Designing a minibinder against YchJ

The target is the UPF0225 protein YchJ from Salmonella choleraesuis.

Target sequence: MSQPCPCGSADEYSLCCGRIVSGERVAPDPSHLMRSRYCAFVMKDADYLIKSWHPTCNAAAFRDDIIAGFANTRWLGLTIFEHTWSEAENTGYVSFIARFSEQGKTGAIIERSRFIKENGQWYYIDGTRPQLGRNDPCPCGSGKKFKKCCGQ

Starting binder sequence: NKEEKEAIEVYKKARELGYSDKEIEEFVEELKERGYSSREIFSFLLRAFGSGKKKNIQILYMKVLNF

Structure prediction before any mutation:
Amino acid sequence: MSQPCPCGSADEYSLCCGRIVSGERVAPDPSHLMRSRYCAFVMKDADYLIKSWHPTCNAAAFRDDIIAGFANTRWLGLTIFEHTWSEAENTGYVSFIARFSEQGKTGAIIERSRFIKENGQWYYIDGTRPQLGRNDPCPCGSGKKFKKCCGQ
Amino acid sequence: NKEEKEAIEVYKKARELGYSDKEIEEFVEELKERGYSSREIFSFLLRAFGSGKKKNIQILYMKVLNF
């Protein structure tokens, strides 16, 4: 039995992010790369995370730390609410909320991630806080203000 | 005020786990430069410290700037 892709696409993992994580398919844009990295966190695939980080980030030096960080994190879902990129400039951005539970407490990673394309491949490089006000509607679609939902 | 109480708690727990004040100060300042509020940063740190074990500071960065 196949599993729904954790990225939230409604497709099976093996036909969605699984193809990108395995190397069968190259991520066509930053959104697909970001979704594949989310799935790698869900699947605890440190090697894919390292491979998809830009080499200047030196993520390989922290492999054991990355693996140690997987413990006790239950991922609850991913919402992408901004995706802009320029093929001509080899740069792109994805803003997202990734929800999780650790030790019975829920939290969220909220980031505007920057991606660069080199040698035909997109890489994650760094991030900033997205422009998202406390009183804005929460991007997750709950109908609540951000501060009362994912921004708690 | 509430932010000051959270900061005191953050540094107290960080010391108990073996972080230096300098490590935490640098982490906080870096995330402020990236647009995160003190409230967001302290909330993240208190959750990260909930495991009861010191993590390499790079893991803390990777849990914030990681997708």

Every structure here is modeled, so take each effect on binding as a prediction rather than a measurement.

Our first mutant has phenylalanine in place of both Ile59 and Met62 in the binder's fourth helix. Ile59 rests against target Asp65, and Met62 against target Trp53, Phe62 and Ile66. Looking at this pair, the predicted binding verdict is favorable, and the mutant becomes the parent sequence, the design we build on. The ring at 59 reaches target Phe62, Asp65 and Ile66, while the ring at 62 meets target Trp53 and Ala59. Aromatic side chains probably cover this largely hydrophobic patch better, though we cannot credit either alone.

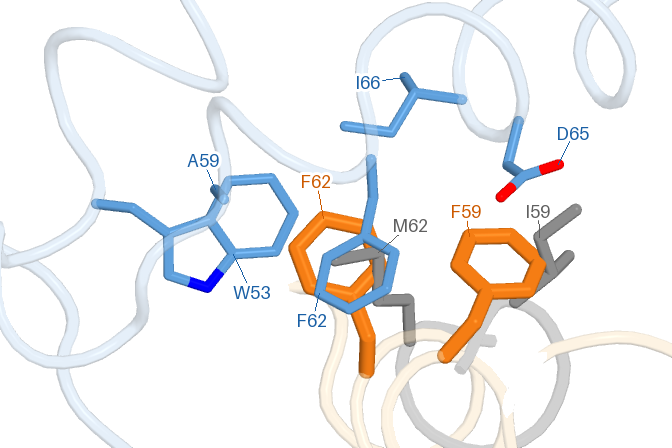
Phenylalanine in place of binder Ile59 and Met62, with old side chains gray, new ones orange, and target residues, including Trp53, Phe62 and Ile66, blue. Only one of the repeated predictions is pictured each time, with dashes for its possible hydrogen bonds; the text counts only contacts that most of the models share.

Next come two loop substitutions, phenylalanine in place of Tyr36 and valine in place of Lys55. The tyrosine hydrogen-bonds to the backbone of target Ile110 and Thr128, and the lysine pairs with target Asp65. In this mutant, predicted recognition of the target is poorer than in the parent sequence. The new ring still lies against target Thr128 and Arg129, but the hydrogen bonds go with the hydroxyl, and valine cannot form a salt bridge. Either loss could matter.

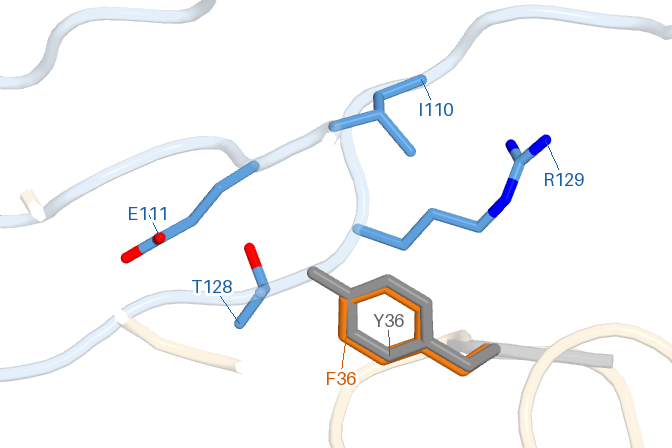
Phenylalanine in place of binder Tyr36, beside target Ile110, Thr128 and Arg129.

Now consider tyrosine in place of Glu40, in the third helix, and tryptophan in place of Phe59. The glutamate forms a salt bridge with target Arg129, and the phenylalanine touches target Phe62, Asp65 and Ile66. The computed binding verdict: greatly worsened. The binder has no reliable placement, so we cannot read new contacts. A lost charge pair and an oversized ring are both plausible causes.

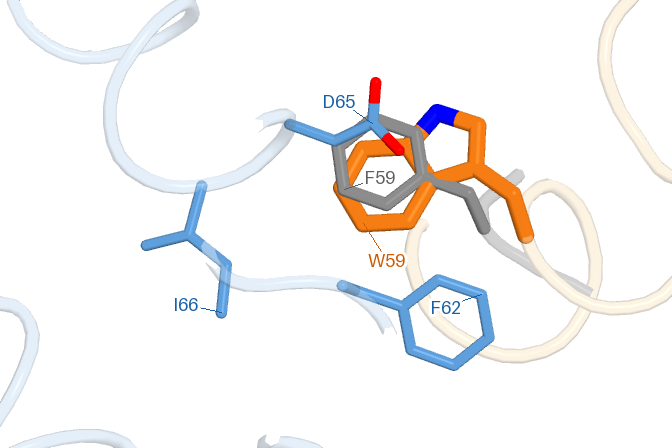
Tryptophan in place of binder Phe59, with target Phe62, Asp65 and Ile66.

Take leucine in place of both Phe27 and Phe59, threonine in place of Ser38, and valine in place of Lys55. Only Lys55 and Phe59 steadily touch the target, around its Asp65. Of the two, parent sequence and mutant, the better predicted binder is the parent. Binder Leu59 keeps target Asp65 but loses target Phe62 and Ile66, and the lysine's salt bridge disappears. Thinner coverage of that target helix may be the cost.

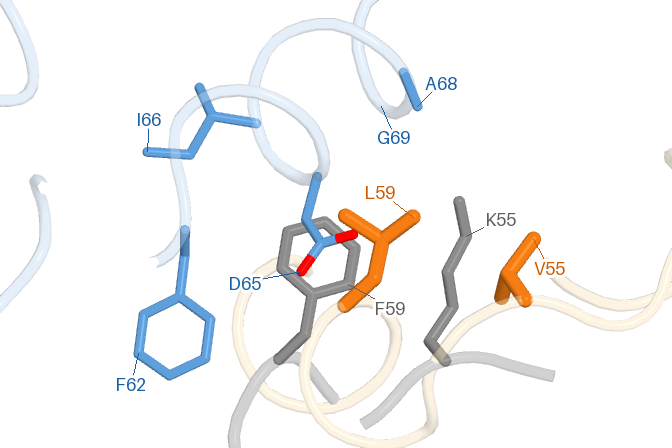
Leucine in place of binder Phe59 and valine in place of Lys55, near target Phe62, Asp65 and Ile66.

Here we have alanine in place of Phe27, lysine in place of Glu33, tyrosine in place of Phe62 and asparagine in place of Leu65. The first two, in the second helix, lack steady target contacts. Binder Phe62 touches target Trp53 and Ala59, and binder Leu65 meets target Glu111, Tyr124, Asp126 and Gly127. The modeled binding outlook is negative. The tyrosine shifts onto target Phe62, and the asparagine contacts target Ile109, Glu111 and Tyr124. Binder Arg34 and Tyr36 also lose hydrogen bonding, which may contribute.

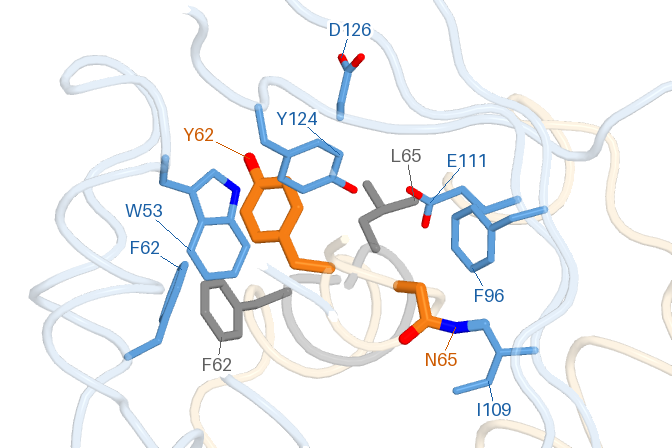
Asparagine in place of binder Leu65 and tyrosine in place of binder Phe62, with target Trp53, Phe62, Glu111 and Tyr124.

Consider lysine in place of Glu40 and leucine in place of Asn66. The glutamate pairs with target Arg129, while the asparagine, in the binder's tail, makes backbone hydrogen bonds to target Arg37, Glu111 and Tyr124. Looking at these substitutions, the predicted verdict is strongly unfavorable. No dependable bound arrangement emerges. A positive charge facing the target's arginine would plausibly turn attraction into repulsion.

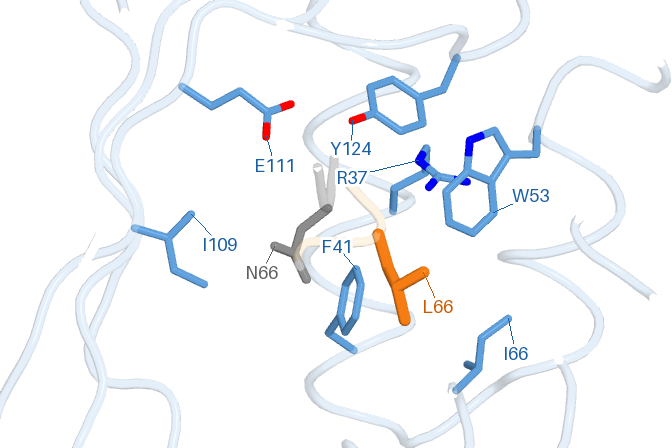
Leucine in place of binder Asn66, with target Arg37, Phe41, Glu111 and Tyr124.

In the third helix, we now have lysine in place of Ser43 and methionine in place of Phe44. Neither old residue steadily touches the target. In this mutant, predicted recognition is improved over the parent sequence, and both substitutions carry forward. The lysine hydrogen-bonds to the backbone of target Gly151 and Gln152, while the methionine makes no lasting contact. A long, positive side chain probably suits the target's carboxyl end, though the methionine could help indirectly.

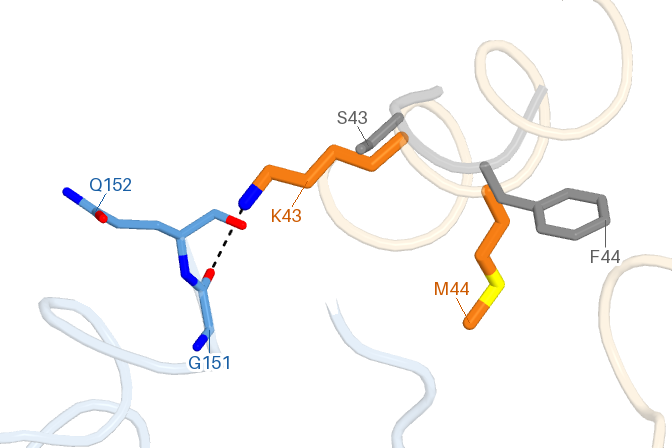
Lysine in place of binder Ser43 and methionine in place of Phe44, with target Gly151 and Gln152.

The next mutant has alanine in place of Val10, leucine in place of Phe59, isoleucine in place of Val64 and phenylalanine in place of Asn66. Val10 has no steady partner, Val64 grazes target Glu111, Phe59 covers the hydrophobic patch, and Asn66 makes its backbone hydrogen bonds. The computed binding verdict: worsened. Those bonds give way to packing against target Trp53 and Tyr124, and the leucine falls short of target Ile66. The new packing apparently does not repay the losses.

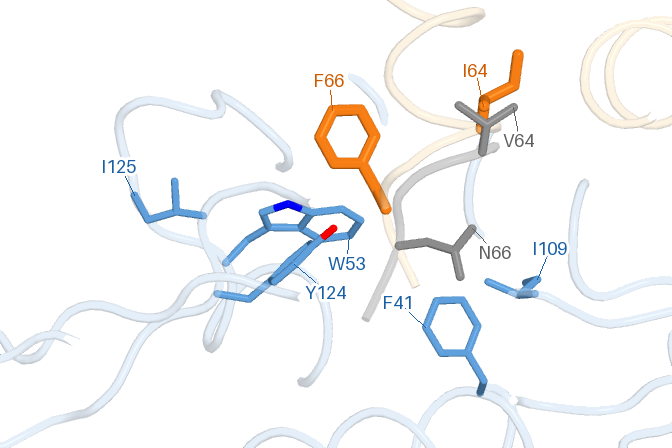
Phenylalanine in place of binder Asn66 and isoleucine in place of Val64, near target Trp53 and Tyr124.

Now take alanine in place of Phe27, valine in place of Ser51, glutamate in place of Gln58 and lysine in place of Leu65. The first two lack steady contacts, Gln58 touches target Phe62, and Leu65 meets target Glu111, Tyr124 and Gly127. Of parent sequence and mutant, the better predicted binder is the mutant, which becomes the new parent. The valine, in the third helix, settles against target Ala68 and Gly69, and the glutamate keeps target Phe62. The lysine bonds backbone to backbone with target Gly127, and binder Asn66 switches its hydrogen bonding to target Trp53. Added nonpolar contact and a rearranged tail may both help.

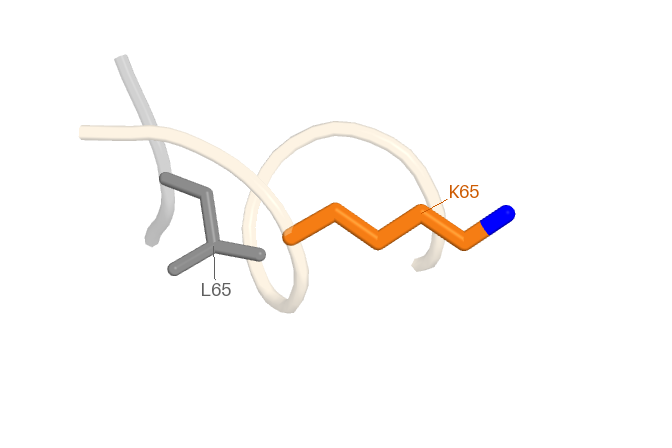
Lysine in place of binder Leu65, with the old binder overlaid on the new pose and no target residue near enough to draw.

Next are glutamate in place of Tyr36, glutamine in place of Lys43, tryptophan in place of Arg47 and isoleucine in place of Phe67. Tyr36 and Lys43 bond to the target's backbone. Arg47 pairs with target Glu102 and lies against target Phe100 and Ile109, and Phe67 contacts target Ile109 and Tyr124. The predicted binding outlook is strongly negative. The complex is too uncertain to interpret, and with so many contacts altered we cannot single out a cause.

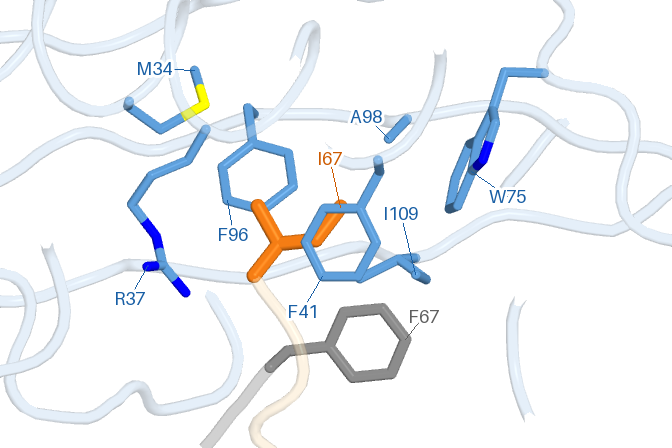
Isoleucine in place of binder Phe67, with target Phe41, Trp75, Phe96 and Ile109.

Consider lysine in place of Arg47, serine in place of Val51, methionine in place of Phe62 and leucine in place of Lys65. The old residues sit, respectively, by target Glu102, Gly69, Trp53 and Gly127. Looking at this set, the predicted verdict is unfavorable. The lysine keeps the salt bridge and adds a hydrogen bond to target Thr73, and the methionine stays on the hydrophobic patch. However, the serine only brushes target Asn72, and the leucine loses the backbone bond. Undoing earlier gains is a plausible explanation.

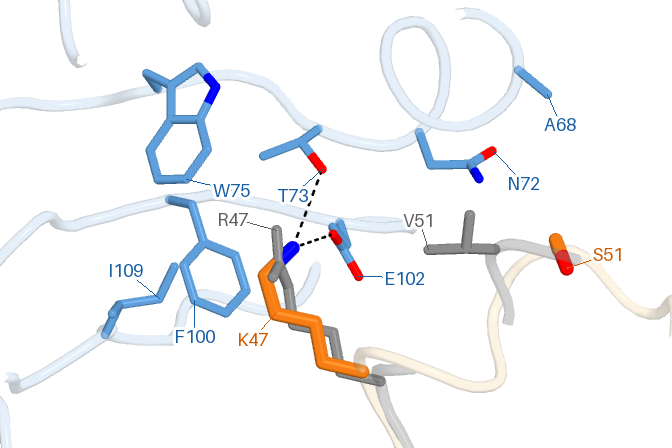
Lysine in place of binder Arg47 and serine in place of Val51, with target Asn72, Thr73, Phe100 and Glu102.

Now we have valine in place of both Ile24, in the second helix, and Gly52, in a loop. Neither steadily touches the target. In this mutant, predicted recognition is about equal to that of the parent sequence, which we keep. The valines find no lasting partners either, which fits the outcome.

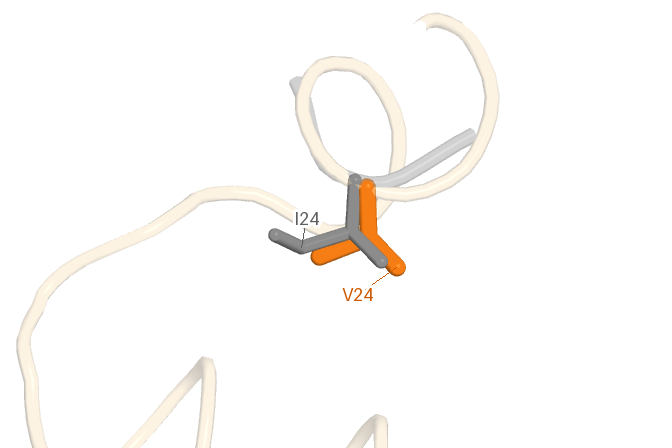
Valine in place of binder Ile24, with no target residue near enough to draw.

Take phenylalanine in place of both Tyr36 and Tyr61, lysine in place of Glu40, and leucine in place of Asn66. Tyr36 and Glu40 both lie against target Arg129, Asn66 bonds to target Trp53, and Tyr61 has no steady contact. The computed binding verdict: greatly worsened. The binder's position is unresolved. Since an earlier mutant stays in place with phenylalanine at 36, suspicion falls more on the repeated pairing of binder Lys40 and Leu66.

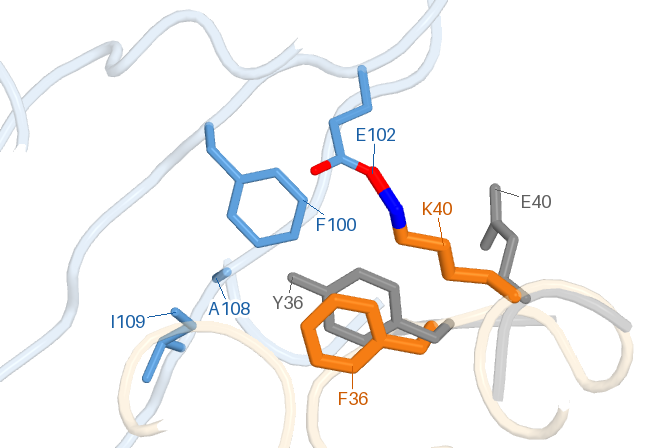
Phenylalanine in place of binder Tyr36 and lysine in place of Glu40, old binder overlaid on the new pose, with target Phe100, Glu102 and Ile109.

Here is proline in place of Arg34, with leucine in place of Glu40. The arginine, in the second helix, pairs with target Asp126 and hydrogen-bonds to the backbone of target Gly127 and Arg129, the glutamate's partner. Of parent sequence and mutant, the better predicted binder is by far the parent. No trustworthy complex appears. Proline lacks a backbone amide hydrogen and can distort a helix, and neither new residue is charged, so either could be responsible.

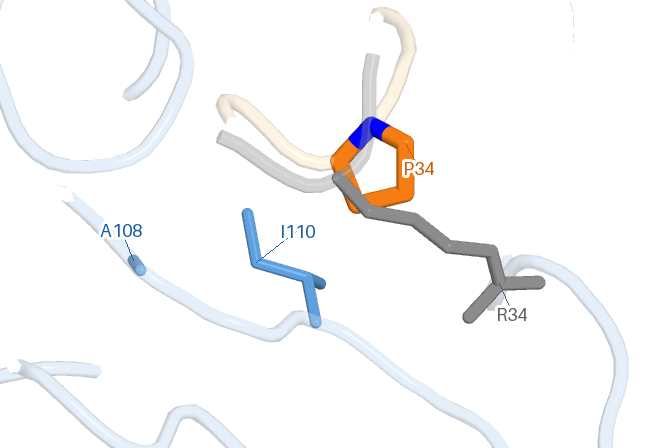
Proline in place of binder Arg34, old binder overlaid on the new pose, with target Ala108 and Ile110.

Next come glutamate in place of Tyr36, glutamine in place of Lys43, tyrosine in place of Lys65 and arginine in place of Phe67. The old residues' hydrogen-bond partners include target Ile110, Gln152, Gly127 and Tyr124, respectively. The modeled binding outlook is strongly negative, and the binder cannot be placed with confidence. Glutamate lacks tyrosine's ring and donor hydroxyl, which may matter, but nothing isolates that substitution.

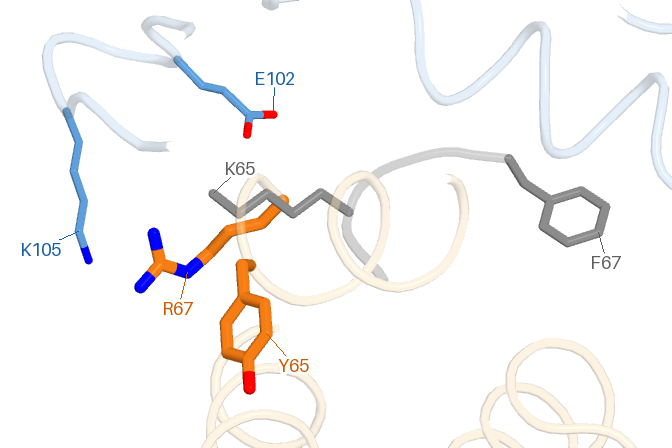
Arginine in place of binder Phe67 and tyrosine in place of Lys65, old binder overlaid on the new pose, with target Glu102 and Lys105.

Consider leucine in place of both Glu6 and Ala48, tyrosine in place of Phe42, and valine in place of Gly52. These sit in the first and third helices and a loop, without steady target contacts. Looking at this group, the predicted verdict is slightly favorable, and all four join the parent sequence. None of the new residues engages the target steadily, so contacts do not explain the small gain.

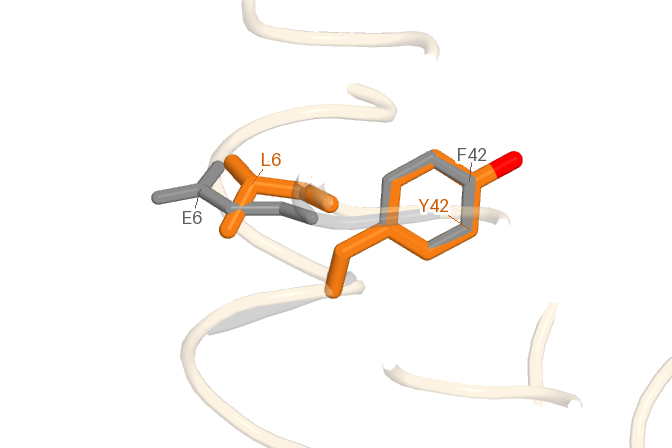
Leucine in place of binder Glu6 and tyrosine in place of Phe42, with no target residue near enough to draw.

Now take lysine in place of both Arg34 and Arg47, and leucine in place of both Lys65 and Asn66. The arginines pair with target Asp126 and Glu102, and the other two hydrogen-bond to target Gly127 and Trp53. In this mutant, predicted recognition is poorer than in the parent sequence. Binder Lys47 keeps its salt bridge, but binder Lys34 does not, and the leucines trade the old bonds for contacts around target Glu111. Those polar losses probably contribute. Notice that the complex stays defined with binder Leu66, which points toward position 40 in the earlier mutants that changed both.

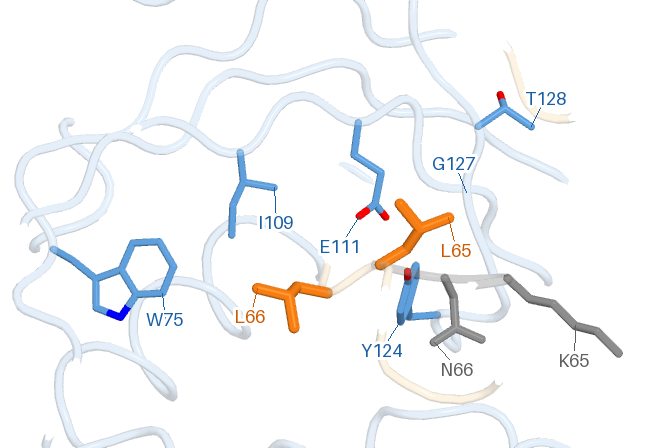
Leucine in place of binder Lys65 and Asn66, old binder overlaid on the new pose, with target Ile109, Glu111 and Gly127.

The best design overall is the mutant that introduces leucine in place of Glu6, carrying all the substitutions kept before it. It is predicted to bind far better than the start, with a confidently modeled interface.

Final binder sequence: NKEEKLAIEVYKKARELGYSDKEIEEAVEELKERGYSSREIYKMLLRLFGVVKKKNIEFLYFKVKNF

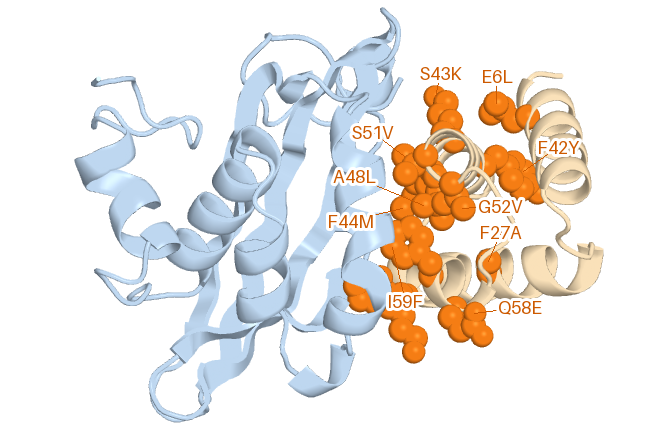
The whole final complex, target pale blue and binder pale orange, with side chains that differ from the start as orange spheres.

So what does this target want? Remembering that the substitutions all come in groups, the predictions favor a polar grip on the target's stretch from Asp126 to Arg129: arginine at binder position 34, tyrosine with its hydroxyl at 36, and glutamate at 40. They favor phenylalanines at binder positions 59 and 62, covering the patch around target Trp53 and Phe62.

Around those, the favored binder has lysine at 43 reaching the target's carboxyl end, a positive side chain at 47 facing target Glu102, and a small hydrophobic one at 51 by target Gly69. Near its tail, it has lysine at 65, bonding through its backbone, and asparagine at 66, bonding to target Trp53.

The predictions argue against shrinking binder position 59 to leucine, making 66 hydrophobic, or giving up the hydrogen bonds at 34 and 36. The steepest predicted losses come in every mutant that replaces binder Glu40, and in those that change binder Tyr36, Lys43 and Phe67 together.